Redesigning a nanobody against an Enterococcus Nudix protein

The target was a Nudix hydrolase domain-containing protein from Enterococcus. The site addressed by the binder, a nanobody, combined strands carrying both greasy and acidic side chains, neighboring helices, and the tail of the target chain.

Target sequence: MLNKKRVAGTVILTLHDGTKKFLLHKEGDNVKLLTVELSEEQTGLASALQLLKERVHLDVTTIELVELTSGYENNQKVPLFVFEMVEDEWSNQLPSEFHWGNTSSFQHTIQQFKIEGLPYF

Starting nanobody: QVQLQESGGGLVQSGGSLRLSCAASRNGERIGHMGWYRQAPGNQRELVASINYLGITEYVDSVKGRFTISRDIAENTVYLQMNSLNPEDTAVYYCKGLRWTLDGPYAYWGKGTQVTVSS

Predicted complex (target, then binder):
Amino acid sequence: MLNKKRVAGTVILTLHDGTKKFLLHKEGDNVKLLTVELSEEQTGLASALQLLKERVHLDVTTIELVELTSGYENNQKVPLFVFEMVEDEWSNQLPSEFHWGNTSSFQHTIQQFKIEGLPYF
Amino acid sequence: QVQLQESGGGLVQSGGSLRLSCAASRNGERIGHMGWYRQAPGNQRELVASINYLGITEYVDSVKGRFTISRDIAENTVYLQMNSLNPEDTAVYYCKGLRWTLDGPYAYWGKGTQVTVSS
């Protein structure tokens, strides 16, 4: 079994009233950041965008990359791609394994991800 | 092209406070990572504080507890609250922004604002 590199992603959703929500992945009772294995054929960004399009069913044509940082998952360093979008018809129809969490739920999730401060500054 | 403009510098007595601001141009471009560097005469430019799009901050040890970085994402603006200033904080303070694009990151620098702390 090959031990492939992984990338993580999330989306900051701006609702019509200005409220922010965050894309989270529910696995059983656990809430985590979305991750995908990096293939030899795609960049990390391409893998993250493909995950959002194909598994999360978001309209990636209106989405913007706003941050690239890193953290740890199972003691492995994992890049985190942060995207932003405005609420639309697709954002209201997430598959059941995903949901829009509030700020508190997101902060709890990224604390467990152990984000490191200044990877590119 | 993104342009960064600092303000809030000046002359202040030791023990005083200043608040620096840095606004990015409002052409719809999002700035991911923002922060402040400073350069005193004869020294290299050094990082003072930074804040990313998620609000995660970092500070150089010499300013921890005295300086606070914050940002207003909607206004593309970053602030540096500088308290308990001492003469060793005298420097030109530069704003830096890092914008993420599909082609990679681009760094932008402001022209700097002078902070002078008298004893």

Residues are numbered sequentially along each chain, not by an antibody scheme. Every structure and binding outcome here was predicted by computation, and none was measured.

At the start, the nanobody's CDR1 and CDR2 loops met the target's strands around Val66, Glu67 and Glu84. CDR3 reached from target Leu68 to Leu45, and residues from the framework and all three loops surrounded Phe121 in the target's tail. All swaps were made in the binder, each time on the best design so far.

Relative to the start, R30K with I56F was predicted to bind better. In CDR1, Arg30 had formed a salt bridge with target Glu84, and lysine kept it while also pairing with Glu64. In CDR2, Ile56 had touched target Ile115, and the larger phenylalanine reached Ile110 too. Either the charge pairing or the added greasy contact could have helped, and both swaps were carried forward.

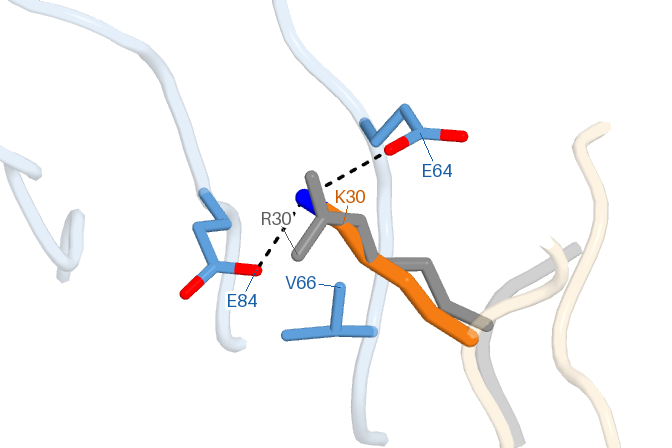
R30K beside target Glu64, Val66 and Glu84, with the old side chain in gray, the new one in orange and target residues in blue. These views use one predicted model apiece and draw its polar contacts as dashes; only those that persist from model to model count as bonds in the text.

Predicted binding strength for L98V seemed about level with the best design so far. Leu98 in CDR3 had rested against target Phe121, while the shorter valine made no lasting contact. That contact apparently mattered little here, but with nothing gained, leucine stayed.

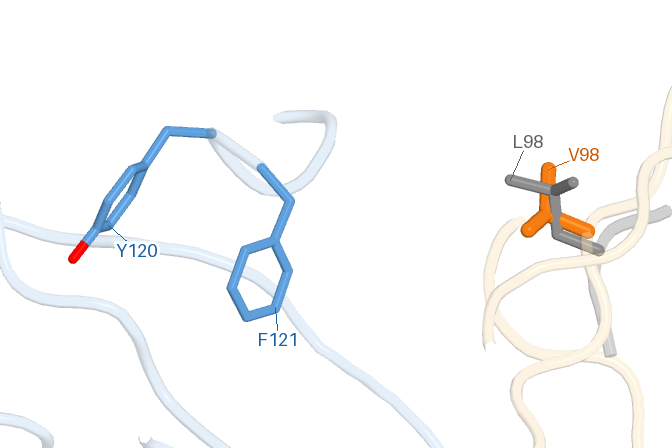
L98V with target Tyr120 and Phe121.

With Y53I, predicted affinity decreased. Tyr53 in CDR2 had lain against target Ile12, Val66, Glu67 and Glu84, hydrogen bonding to Glu84 and, through the backbone, to Glu67. Isoleucine kept much of the packing but lost Glu84 and both bonds, suggesting that a greasy side chain alone was not enough.

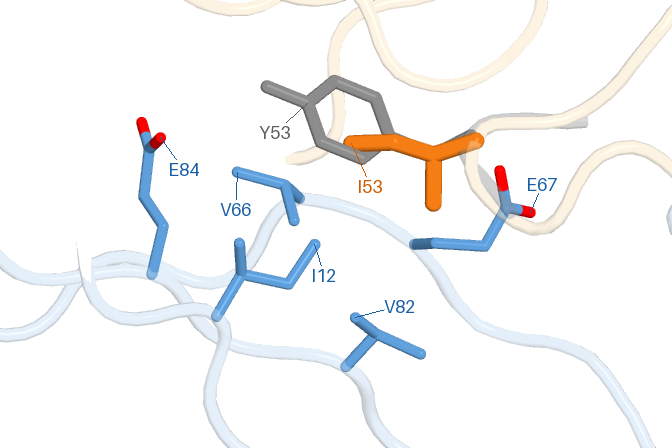
Y53I with target Ile12, Val66, Glu67, Val82 and Glu84.

The Y53F design was expected to bind less avidly than the best design so far. Phenylalanine preserved the ring and the backbone bond to target Glu67, yet no longer engaged Glu84. Since it differs from tyrosine only by the hydroxyl, that group's bond to the acid was probably valuable.

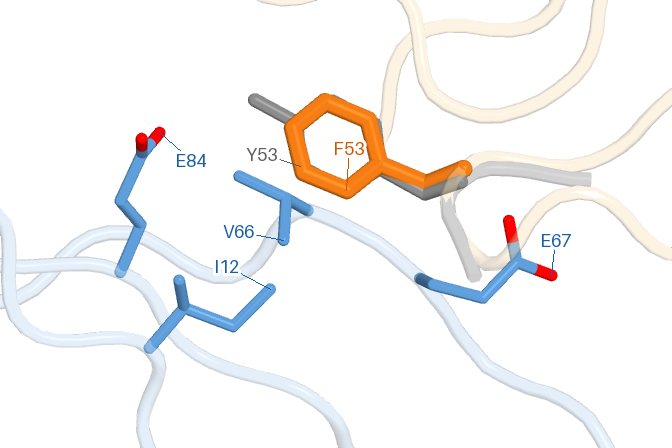
Y53F with target Ile12, Val66, Glu67 and Glu84.

G32W with K96R was predicted to bind far worse. Gly32 in CDR1 had only grazed target Val66 and Glu67. Tryptophan settled against Val66, which binder Lys30 stopped touching, while arginine in CDR3 still met target Phe121 as Lys96 had. Crowding by the big ring was plausible, but the contacts did not account for so large a drop.

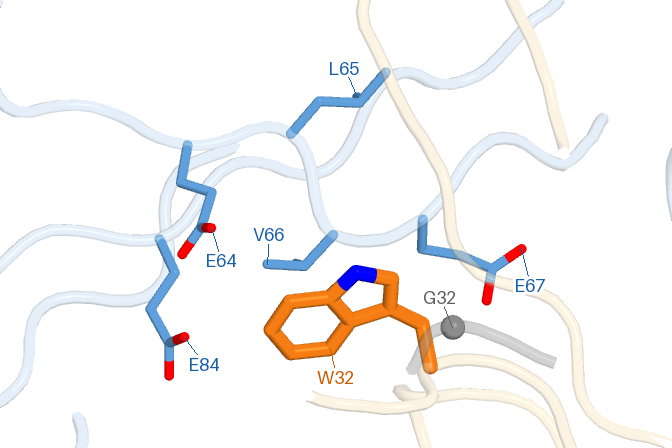
G32W with target Glu64, Leu65, Val66, Glu67 and Glu84.

Predicted binding for F56H with T101V seemed weaker than for the best design so far. Histidine kept target Ile115 but lost Ile110, and its smaller, polar ring may have suited those isoleucines less well. In CDR3, Thr101 had only brushed target Leu65 and valine made no consistent contact, so neither swap could be blamed alone.

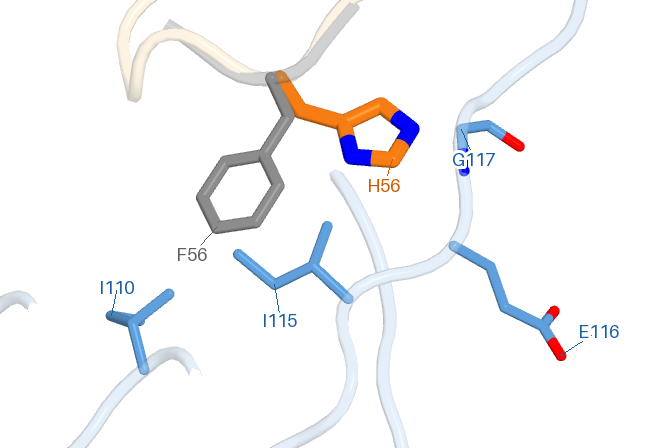
F56H with target Ile110, Ile115, Glu116 and Gly117.

With W100F and L102F, both in CDR3, predicted affinity increased. Phe100 still lay along target Leu65 through Leu68, though without tryptophan's hydrogen bond to Glu67 or its contact with Tyr120. Leu102 had touched only target Leu45, whereas phenylalanine added Leu49 and Leu65, plausibly filling a hydrophobic patch more fully. Binder His33 and Tyr37 also gained hydrogen bonds to the backbone of the target's tail. The pair was kept.

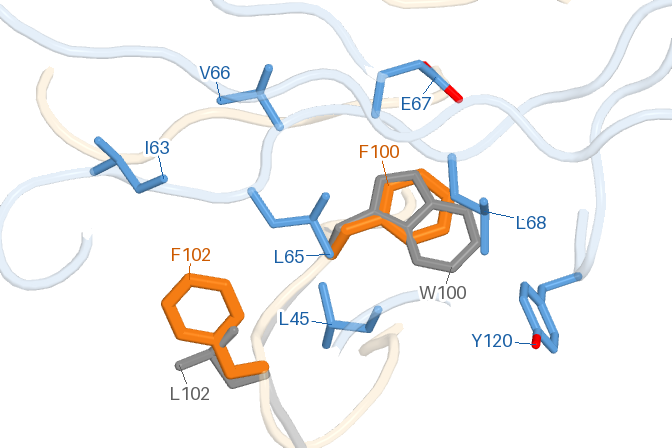
W100F and L102F with target Leu45, Ile63, Leu65 through Leu68, and Tyr120.

The design with Y53F and F56Y was expected to bind less avidly than this new best. Position 53 again lost its hydrogen bond to target Glu84, and Tyr56 held Ile115 but not Ile110. Y53F had already been unfavorable alone, so the effect of the added hydroxyl at 56 remained uncertain.

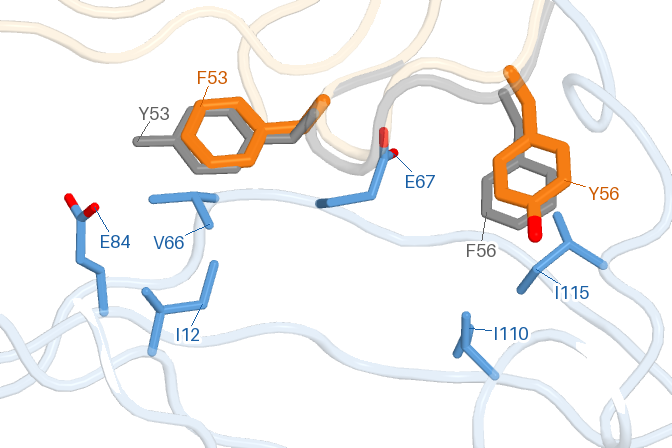
Y53F and F56Y with target Ile12, Val66, Glu67, Glu84, Ile110 and Ile115.

Relative to the best design so far, Y53L with L54I was predicted to bind worse. Leu53 gave up target Ile12 and Glu84. Next door in CDR2, Ile54 kept target Phe106 and traded Val82 for Ile110 and Ile115, while binder Phe56 lost Ile110. The rearranged packing apparently did not make up for the missing tyrosine.

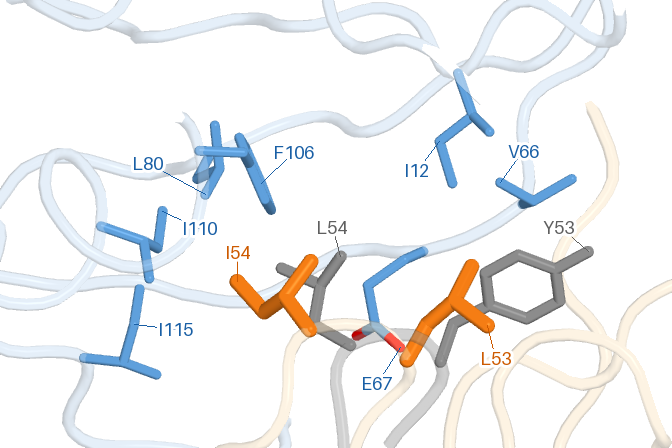
Y53L and L54I with target Ile12, Val66, Glu67, Leu80, Phe106, Ile110 and Ile115.

Predicted binding strength for F102V seemed lower. Where phenylalanine had spanned target Leu45, Leu49 and Leu65, valine reached only Leu45, and binder Tyr37 lost its bond to the backbone of target Phe121. This lone swap supported the idea that the patch needed a large hydrophobic side chain.

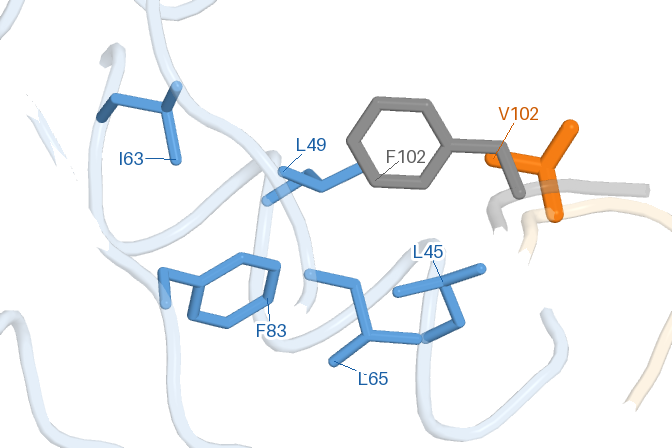
F102V with target Leu45, Leu49, Ile63, Leu65 and Phe83.

With H33D in CDR1, predicted affinity increased. Histidine had hydrogen bonded to target Glu67 and the backbone of Pro119. Aspartate lost both bonds and put a negative charge near Glu67, though it still touched Leu118 and Phe121. Binder Ser50 and Glu58 gained contacts with target Leu118 and Gly117, respectively, so the tail may have settled more snugly, but the contacts did not really explain the gain. Asp33 was carried forward.

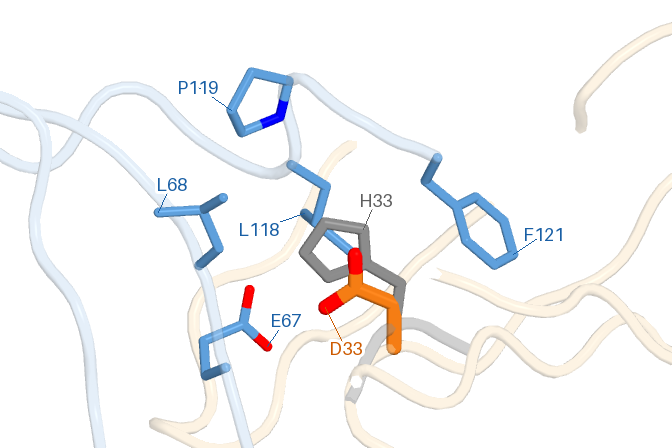
H33D with target Glu67, Leu68, Leu118, Pro119 and Phe121.

The design with D33T and F102L was expected to bind less avidly than the best design so far. Threonine replaced the like-charge pairing with hydrogen bonds to target Glu67, which looked attractive. However, Phe102 had by now also reached target Ile63 and Phe83, and leucine retreated to Leu45 alone. That loss echoed F102V, although threonine's own effect could not be separated.

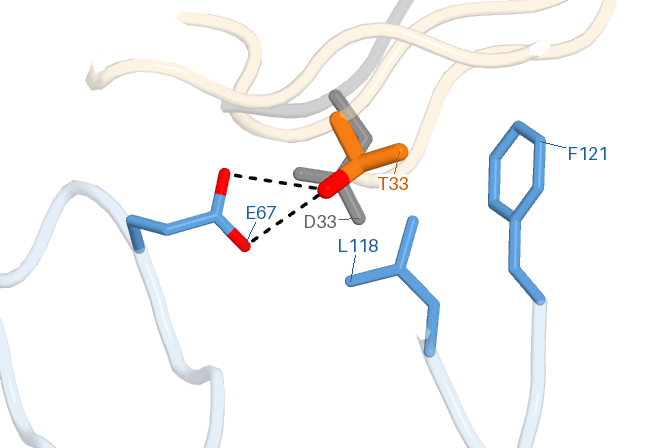
D33T with target Glu67, Leu118 and Phe121.

K96E with T101M was predicted to bind far worse. Lys96 had been lying against target Phe121 and hydrogen bonding to its backbone. Glutamate did neither, and binder Asp33 lost target Leu118 and Phe121. Methionine, like threonine, only skimmed target Leu65. The charge reversal seemed the likelier cause, since an acid cannot replace lysine as a hydrogen bond donor.

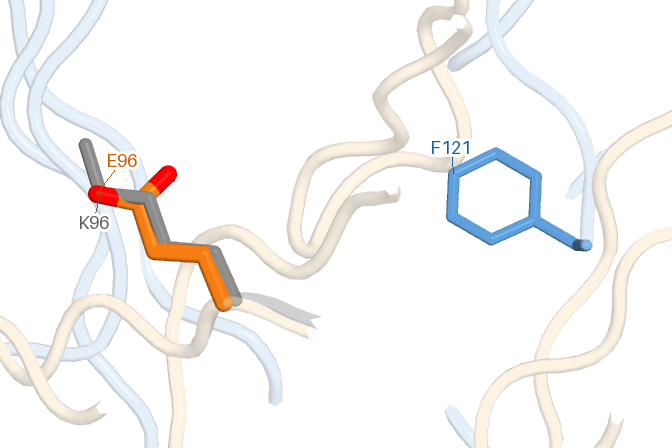
K96E with target Phe121.

Predicted binding for F56R with L98I seemed much weaker. Arginine exchanged phenylalanine's hydrophobic contact with target Ile115 for a hydrogen bond to its backbone, while Ile98 touched Tyr120 and Phe121 just as leucine had. In the framework, binder Tyr37 lost its bond to Phe121 and Leu47 lost contact with it. Together, the swaps may have unseated the target's tail.

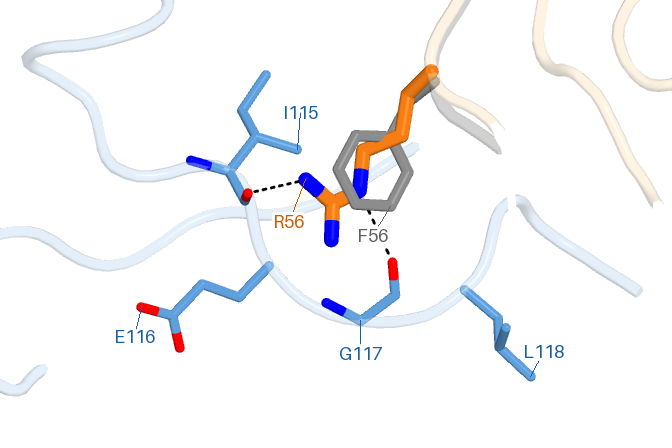
F56R with target Ile115, Glu116, Gly117 and Leu118.

With K30Y and K96W, predicted affinity fell sharply. Tyr30 still touched target Val66 and Glu84 but, being uncharged, could not form lysine's salt bridges. Trp96 met target Phe121 without the backbone bond, and the ties of binder Asp33, Tyr37 and Leu47 to Phe121 loosened. Aromatic bulk appeared to be a poor trade for this pair of lysines.

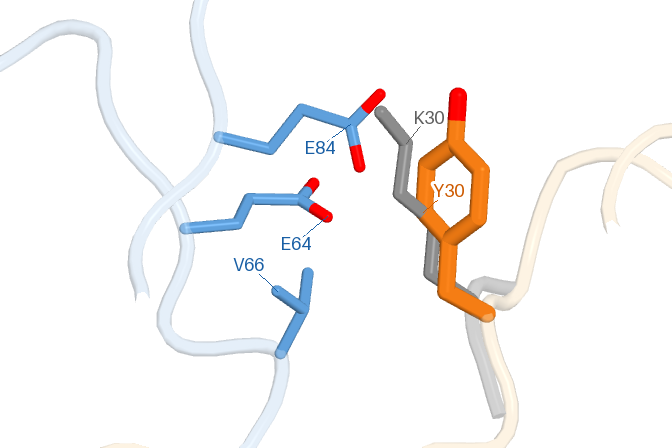
K30Y with target Glu64, Val66 and Glu84.

The N52L design was expected to bind less avidly than the best design so far. Asn52 in CDR2 had sat between target Glu67 and Leu118, and leucine traded Leu118 for Thr69. Binder Lys30 and Tyr53 also lost packing against the target's strands, suggesting that the bulkier, nonpolar residue disturbed its neighbors.

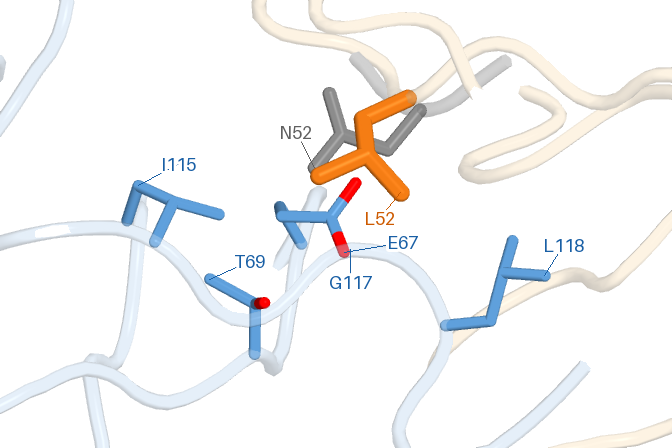
N52L with target Glu67, Thr69, Ile115, Gly117 and Leu118.

S50G with Y53S was predicted to bind worse. Ser50 in CDR2 had rested against target Leu118 and Phe121, which glycine scarcely reached. Ser53 hydrogen bonded to target Glu67 but lost all the ring's packing and the bond to Glu84, and binder Lys30 lost its salt bridge to Glu64. A hydroxyl without tyrosine's reach seemed insufficient, though glycine may have shared the blame.

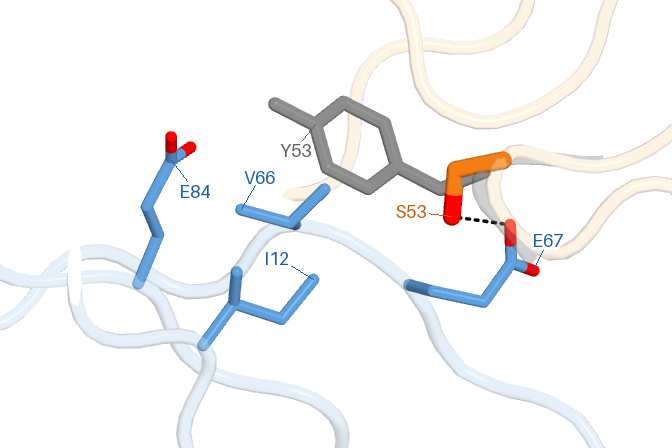
Y53S with target Ile12, Val66, Glu67 and Glu84.

Predicted binding strength for D33W with M34L seemed far lower. Trp33 kept target Leu118, added Pro119 and bonded to the backbone of Gly117, but it left Phe121, as did binder Tyr37. Beside it in CDR1, Met34 had only grazed Phe121, and leucine made no stable contact. The large ring may have pushed the tail out of place.

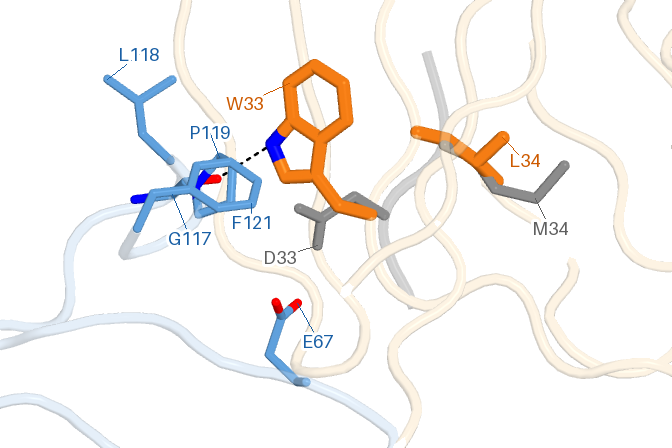
D33W and M34L with target Glu67, Gly117, Leu118, Pro119 and Phe121.

The best design overall carried R30K, H33D, I56F, W100F and L102F. It was predicted to bind far better than the start, and its interface was modeled with confidence.

Final nanobody: QVQLQESGGGLVQSGGSLRLSCAASRNGEKIGDMGWYRQAPGNQRELVASINYLGFTEYVDSVKGRFTISRDIAENTVYLQMNSLNPEDTAVYYCKGLRFTFDGPYAYWGKGTQVTVSS

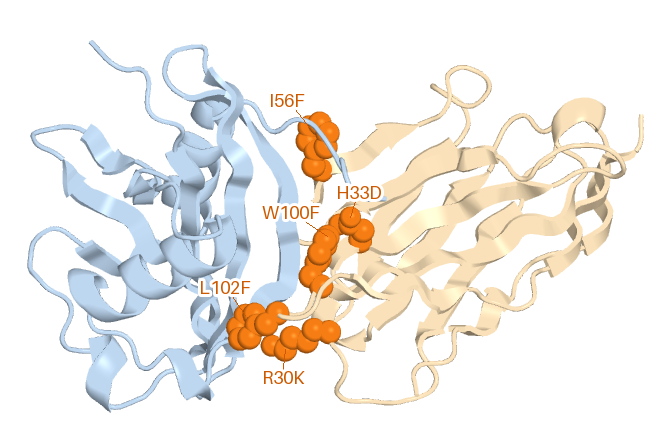
The whole final complex, with the target in pale blue, the binder in pale orange and side chains that differ from the start as orange spheres.

So what did this target want from a binder? Along its strands, the predictions favored tyrosine at binder position 53, with a ring for packing and a hydroxyl for target Glu84, and every design that replaced it fared worse. They also favored lysine at 30 to pair with target Glu64 and Glu84, and asparagine over leucine at 52.

On the greasy surfaces, they favored phenylalanine at binder position 102, against the patch around target Leu45, Leu49 and Leu65. Phenylalanine also served at 100, along target Leu65 through Leu68, and at 56, against Ile115, though neither was tested alone.

At the target's tail, they favored keeping Phe121 held by binder Tyr37, Leu47, Ser50 and Lys96, with aspartate preferred to histidine at 33 and some freedom at 98. The things to avoid were a smaller side chain at 102 and, judging only from paired swaps, tryptophan at 32 or 33, polar or charged residues at 56, and any of the tested replacements for Lys96.